Mutations in a minibinder against the peroxynitrite isomerase THAP4

The binder covered a surface of the hexapod peroxynitrite isomerase THAP4 where strands bearing hydrophobic and histidine side chains were bordered by loops of aromatic, polar and charged residues. All structures here were computed, and every outcome was inferred from them rather than measured.

Target sequence: MCSDIPEILQGVGWIAGVWESTNGSGKFPTISEFSYNDHIEFVLCGKQPVLAYTGSSSHPERGNPMHLERGFLRARADKSLSFMVAHNFGLTTIEEGSVNNGVITLKSTNIGRMADAKDPQVTQIERSFRLVDNNTLEQELSMATSTTPVLSKHLKATYKRKS

Starting binder, 85 residues: GLKFTEEERKEAREIIKEMIEENGVIDKAEFEFLFGIADLEFMTDEEIEFAFDFFKKAYDKGKMDEEVKKDFEELEKLFEKVKKR

Computed backbone of the complex, before any changes:
């Protein structure tokens, strides 16, 4: 499964594969949670200490795509991580962090916007990926914006490994 | 899903945009991030229905400012008209 993973990636090799969730939930200060389906994949990029990332959420009943992500997770020898992501609505992020005992934590350090982007804008993203067991992954994401500046938990999903 | 005429779709988009601009439930960046909707002026019928479901939850829970509540009730009337066809 992950036996060919570069040594530098050994601490995060567990995330390689395809993961699907049917219990994604989002919430905001004033409303109840809503649900989404999600599909994420991490794939080795040859022998480089890099996993290619794709993410695709969809409406649970209608099936239409919602949030799409494409990016790369790069590891370093000191177990630090960089996660570089482009989002379908015109946001790009560089997120920095580390992995410890099956938990990846990442905080945005750079956020890019399309040239015609209008306020309010995303100002901060933090996320985690936690391996619950070999076939179960949890992701949480927190966000702040220029008009809602307190970092708040927005998205949460539990995934089952598909490959 | 619901079939909106071009006029109804345009009206629904404007009401949803107003509700977001009033910022009584969610700001625009949060909405775009959550739903992957880059441009409110071009929401599809499915995106309009998804936004409606989102705001209806806030409305049913009593979580809307009075201004947003009035806009939602206008949107709800439009949805009822479309559903009856």
């Amino acid at each position: 499964m992950c036996s060919d993973i570069p040594e530098i990636l050994q601490g995060v090799g567990w995330i390689a594969g395809v993961w699907e969730s049917t219990n994604g939930s989002g919430k905001f200060p004033t409303i109840s949670e809503f649900s989404y389906n999600d599909h994420i994949e991490f794939v080795l990029c040859g022998k480089q200490p890099v996993l290619a990332y794709t993410g695709s959420s969809s409406h649970p009943e209608r099936g239409n795509p919602m949030h799409l992500e494409r990016g790369f997770l790069r590891a370093r020898a000191d177990k630090s991580l960089s996660f570089m992501v482009a989002h379908n609505f015109g946001l790009t992020t560089i997120e920095e962090g580390s992995v410890n005992n099956g938990v990846i934590t990442l905080k945005s350090t750079n956020i890019g916007r399309m040239a015609d982007a209008k306020d309010p804008q995303v100002t901060q993203i933090e996320r985690s990926f936690r391996l619950v067991d070999n076939n179960t992954l949890e992701q949480e994401l927190s966000m702040a914006t220029s008009t809602t500046p307190v970092l708040s938990k927005h998205l949460k999903a539990t995934y089952k490994r598909k490959s | 899903g619901l079939k909106f005429t071009e006029e109804e779709r345009k009206e629904a988009r404007e009401i949803i945009k107003e509700m977001i601009e009033e910022n009584g439930v969610i700001d625009k960046a949060e909405f775009e991030f959550l739903f992957g909707i880059a441009d409110l002026e071009f929401m599809t019928d499915e995106e309009i229905e998804f936004a409606f479901d989102f705001f209806k939850k806030a409305y049913d829970k009593g979580k809307m400012d009075e201004e947003v509540k009035k806009d939602f009730e206008e949107l709800e009337k439009l949805f009822e008209k479309v559903k009856k066809r």

The first variant, Glu32Arg/Leu34Phe/Glu49Leu, ranked far lower than the starting design and could not be placed reliably on the target. In binder helix 2, Glu32 had grazed target Phe89, and Leu34 had rested against target Phe28, Phe34 and Leu155. In helix 3, Glu49 had formed a salt bridge with target Arg62. Crowding by the new ring or loss of that charge pair could have been responsible.

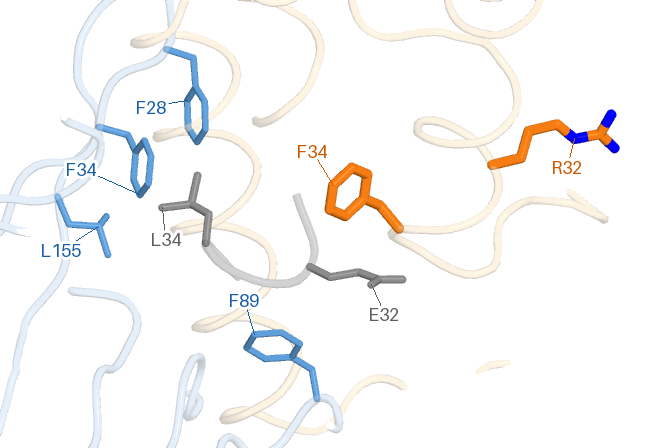
Leu34Phe and Glu32Arg are overlaid on the earlier pose, with old side chains in gray, new ones in orange, and target Phe28, Phe34, Phe89 and Leu155 in blue. Throughout, dashed lines are the polar contacts of just the one model drawn; a bond that most other predictions lack is treated as absent in the text.

Ile26Asp/Glu49Leu came out far behind the starting design in the prediction, with no dependable binding mode. Binder loop residue Ile26 had lain against target Phe28, so aspartate put a charge where a nonpolar contact had been. Leucine again removed a partner for target Arg62, and either loss may have mattered.

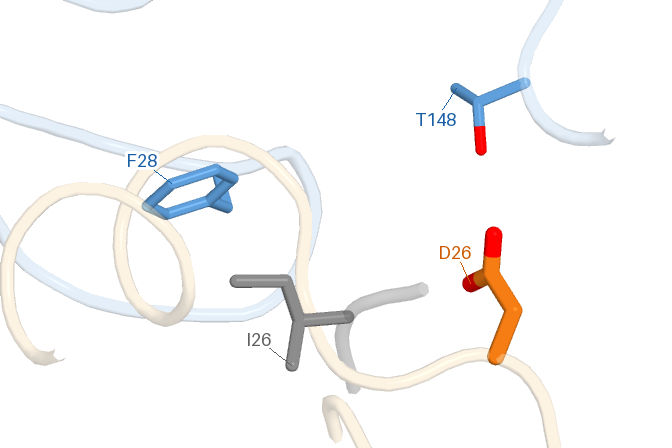
Ile26Asp is overlaid on the earlier pose with target Phe28 and Thr148.

Val25Tyr/Phe54Leu outperformed the starting design in silico and became the best design so far. Binder loop residue Val25 had made a backbone hydrogen bond to target Thr30, which tyrosine only brushed. In helix 3, Phe54 had contacted target Phe28, Ile31 and Phe34, whereas the smaller leucine kept only Ile31. These reduced contacts did not explain the gain, but both mutations were carried forward.

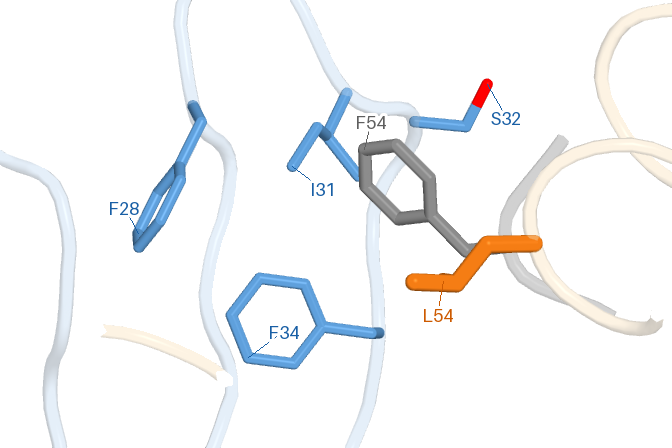
Phe54Leu is shown with target Phe28, Ile31, Ser32 and Phe34.

On this new background, Glu30Arg/Glu49Ser was predicted to weaken binding greatly, and the binder's placement became uncertain. Glu30 in helix 2 had nestled against target Phe28, Pro29 and Met143 while hydrogen bonding to Thr30 and His154. A longer, positive arginine probably suited that site poorly. Binder Glu49 had little contact with target Arg62 in this background, although its contribution could not be separated.

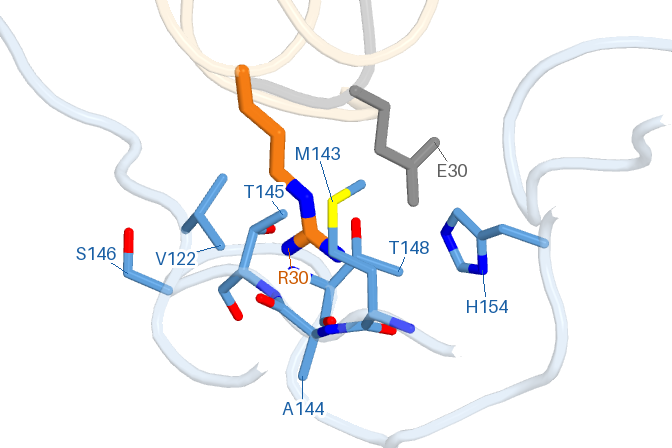
Glu30Arg is overlaid on the earlier pose near target Met143, Thr145, Thr148 and His154.

Glu49Tyr/Leu54Lys/Ala58Glu, all in helix 3, ranked far lower than the best design so far and yielded no convincing complex. Leu54 had contacted target Ile31, while Glu49 had only skimmed target Arg62 and Ala58 had no consistent partner. Placing a charged lysine against a hydrophobic patch was a plausible cause.

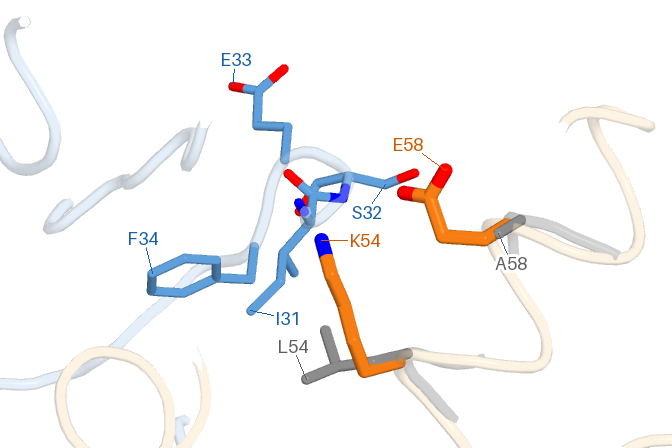
Leu54Lys and Ala58Glu are overlaid on the earlier pose with target Ile31, Ser32, Glu33 and Phe34.

With Ile37Arg/Phe50Tyr, the binder fell far behind in the prediction and had no well-defined position. Binder loop residue Ile37 had made only glancing contact with target Phe89, and Phe50 in helix 3 had leaned on target His59 and Met66. Arginine added length and charge, while tyrosine added a hydroxyl to the ring. Either polar group may have been hard to accommodate, since burying one without a partner is costly.

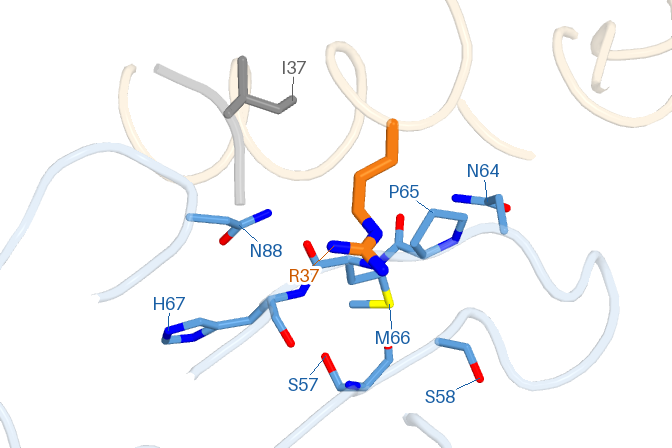
Ile37Arg is overlaid on the earlier pose near target Asn64, Pro65, Met66, His67 and Asn88.

The variant Ala29Met/Ile37Glu/Glu49Leu underperformed badly in silico, leaving its placement unresolved. Ala29 in helix 2 had fitted against target Pro120, Gln121 and Thr145, where methionine may have been too large. The other mutations added a charge at binder position 37, beside target Phe89, and removed one near target Arg62.

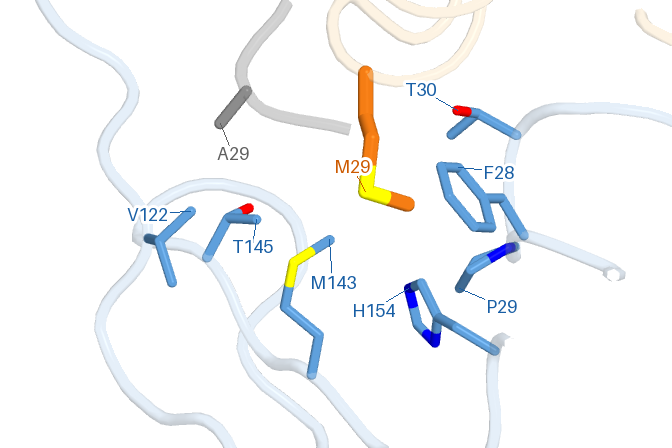
Ala29Met is overlaid on the earlier pose near target Phe28, Val122, Met143 and Thr145.

Phe33Ile/Ile37Arg was predicted to weaken binding sharply, and no trustworthy complex emerged. Phe33 in helix 2 had sat among target His67, Phe89, Ile125, Leu141 and Met143, with its backbone hydrogen bonded to His67. A shorter, branched isoleucine would probably fill this largely hydrophobic pocket less well. However, Ile37Arg had already appeared in another poorly ranked variant, so the loss could not be assigned to the missing ring alone.

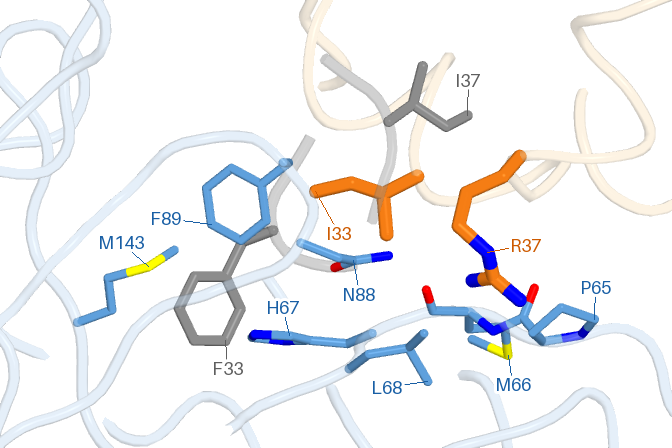
Phe33Ile and Ile37Arg are overlaid on the earlier pose with target Met66, His67, Asn88, Phe89 and Met143.

Ile37Gln/Asp53Ser ranked far below the best design so far, without a settled binding mode. Asp53 in helix 3 had formed a salt bridge with target Arg62, which a neutral serine could not replace. That loss offered a likely explanation, although exchanging the nonpolar Ile37 for an amide at the edge of target Phe89 may also have contributed.

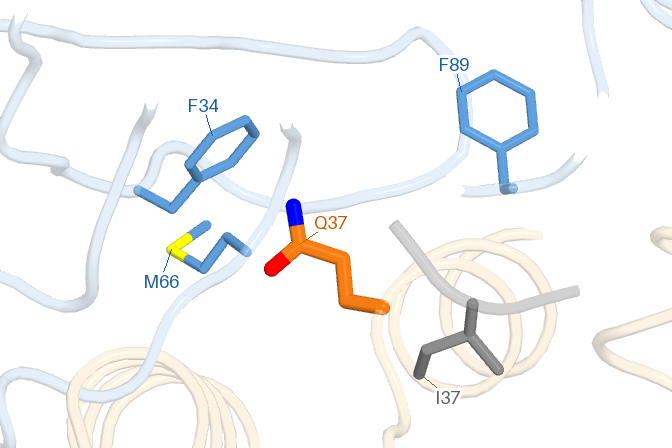
Ile37Gln is overlaid on the earlier pose with target Phe34, Met66 and Phe89.

Tyr25Gln/Gly36Asn/Asp53Trp came out far behind in the prediction, and its position on the target was unclear. Binder loop residue Gly36 had made a backbone hydrogen bond to target Asn88, and adding a side chain may have disturbed that close approach. Tryptophan replaced the charge paired with target Arg62 by a bulky ring. Tyr25 had been in only marginal contact with target Thr30.

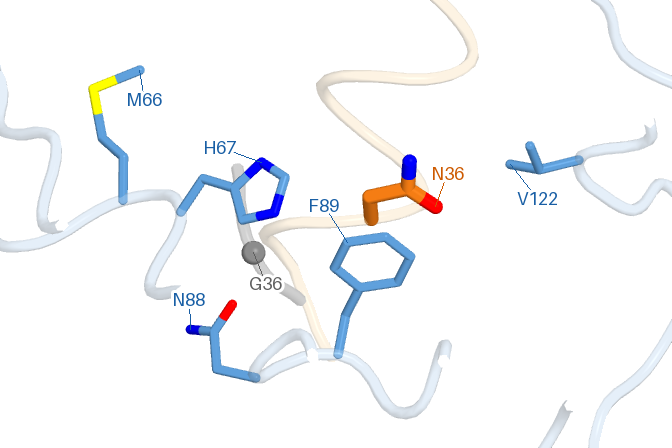
Gly36Asn is overlaid on the earlier pose near target Met66, His67, Asn88 and Phe89.

For Ile26His/Glu46His/Ala58Asn, predicted binding was much weaker and the modelled arrangement unreliable. Binder Ile26 had rested against target Ile31, and Glu46 in helix 3 against target Asn64, while Ala58 had lacked a lasting contact. As with the earlier aspartate, a more polar residue at position 26 may have spoiled a hydrophobic contact, though neither variant isolated that position.

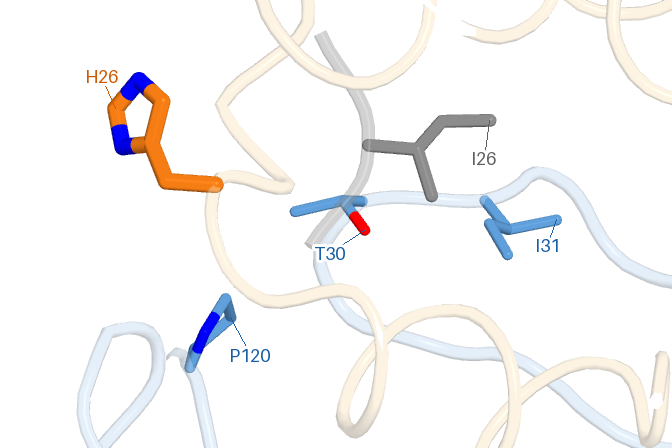
Ile26His is overlaid on the earlier pose with target Thr30, Ile31 and Pro120.

Glu30Tyr/Glu32Asp underperformed by a wide margin in silico and gave no dependable placement. Tyrosine removed the carboxylate that had hydrogen bonded to target Thr30 and His154 and, like arginine before it, may have been too bulky for the site. Aspartate shortened binder residue 32, which in this background had lain against target Phe89.

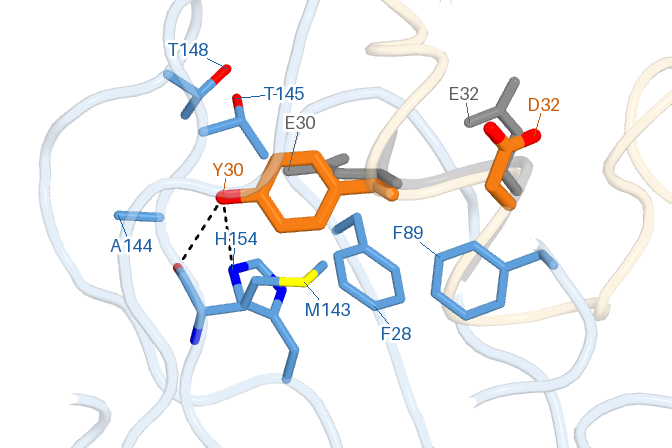
Glu30Tyr and Glu32Asp are shown with target Phe28, Phe89, Met143, Thr145 and His154.

Glu32Arg/Ile37Val/Phe50Asp ranked far higher and became the best design so far, with all three mutations carried forward. Binder residue 50 exchanged its aromatic contacts with target His59 and Met66 for a salt bridge to Arg62 and a hydrogen bond to Asn64, suggesting that an acid suited this polar loop. Where binder Glu32 had simply rested against target Phe89, arginine hydrogen bonded to its backbone. Val37 stayed nonpolar and, like isoleucine, only grazed Phe89. Elsewhere, binder Glu30 gained packing against target His154, and binder Asp53 gained a hydrogen bond to target His59. No single mutation could be credited. Glu32Arg had also been part of the first variant, whose poor result therefore probably reflected its other mutations or its background.

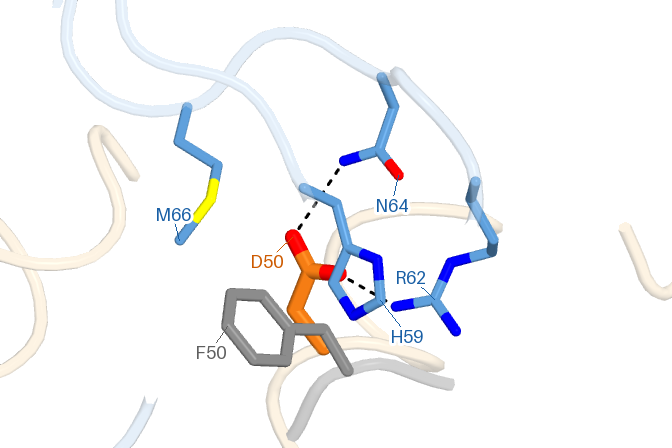
Phe50Asp is shown with target His59, Arg62, Asn64 and Met66.

Leu34Phe/Lys69Gln came out far behind this new design in the prediction. Binder Leu34 had contacted target Phe28 and Phe34, and phenylalanine kept both while also reaching Tyr36, Met66 and Leu155. Binder Tyr25 settled against target Thr30, and position 69 in helix 4 had no regular target contact before or after. The added contacts did not explain the decline. Both variants containing Leu34Phe fared poorly, which suggested that the ring strained the fit, although an effect of Lys69Gln was not excluded.

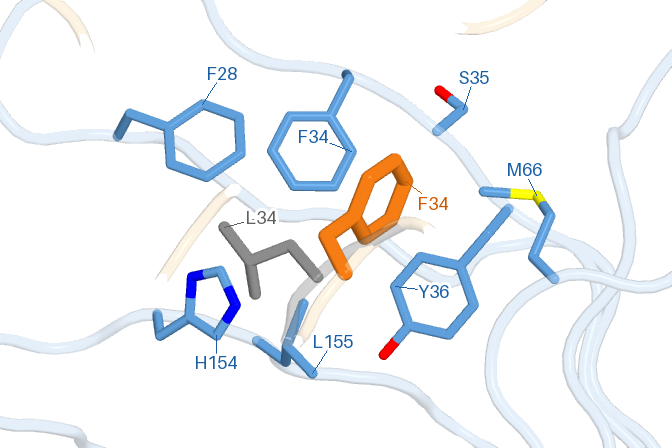
Leu34Phe is shown with target Phe28, Phe34, Tyr36, Met66 and Leu155.

Ala29Asn/Phe35Leu/Asp50Gly was predicted to weaken binding severely, leaving the geometry of the complex in doubt. Binder Ala29 had sat against target Gln121 and Thr145, and asparagine, like methionine earlier, may have needed more room. Leucine removed a helix 2 ring that had contacted target Phe34 and Met66. Glycine gave up the side chain that had engaged target Arg62 and Asn64, and could also have destabilized helix 3.

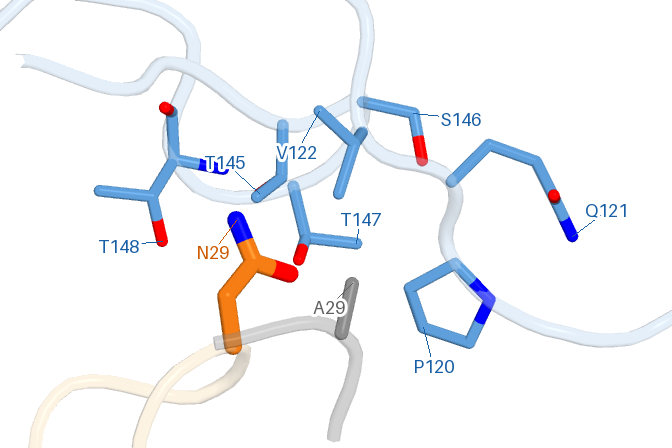
Ala29Asn is overlaid on the earlier pose near target Pro120, Gln121, Val122 and Thr145.

Phe35Ile/Gly36Leu/Val37Ala ranked far lower than the best design so far and could not be positioned with confidence. Isoleucine replaced the ring lying against target Phe34 and Met66, and alanine trimmed a side chain at the fringe of target Phe89. Leucine replaced the glycine whose backbone had hydrogen bonded to target Asn88. Together with the earlier Gly36Asn variant, this hinted that the loop had little room for a side chain there.

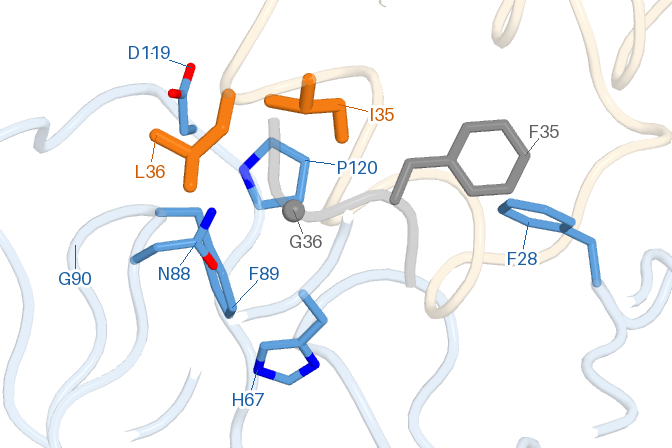
Gly36Leu and Phe35Ile are overlaid on the earlier pose near target Phe28, His67, Asn88 and Phe89.

The best design overall carried Val25Tyr/Glu32Arg/Ile37Val/Phe50Asp/Phe54Leu. It ranked far higher than the starting design, and its interface was predicted with confidence.

Final binder: GLKFTEEERKEAREIIKEMIEENGYIDKAEFRFLFGVADLEFMTDEEIEDAFDLFKKAYDKGKMDEEVKKDFEELEKLFEKVKKR

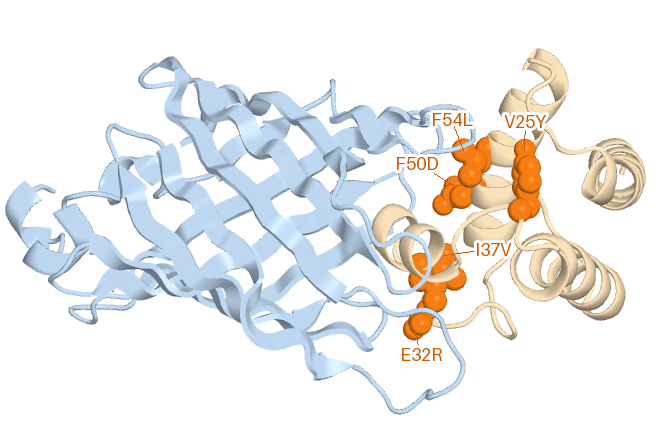
The whole final complex is shown with the target in pale blue, the binder in pale orange, and the side chains that differ from the start as orange spheres.

Because every variant combined mutations, the preferences of single positions remained inferences. The predictions favored a hydrophobic center on binder helix 2, with Phe33 in the pocket lined by target His67, His87, Phe89, Leu91, Ile125, Leu141, Met143 and Leu155. Beside it, binder Leu34 and Phe35 covered target Phe28, Phe34 and Met66, while binder Tyr25, Ile26 and Leu54 gathered around target Ile31. Small residues were favored where the chains came close, with binder Ala29 against target Gln121 and Thr145 and binder Gly36 at target Asn88, followed by a branched nonpolar residue at position 37.

Around this center, the predictions favored matched polar groups. Binder Asp27 hydrogen bonded to target Thr145, Thr147 and Thr148, binder Lys28 paired with target Asp119, binder Glu30 lay against target His154, and binder Arg32 reached the backbone of target Phe89. On helix 3, the acidic Glu49, Asp50 and Asp53 formed salt bridges with target Arg62. The changes to avoid, as judged by these predictions, were removing those acids, enlarging binder positions 29, 30, 34 or 36, losing the rings at 33 or 35, and placing polar or charged side chains at 26, 37 or 54.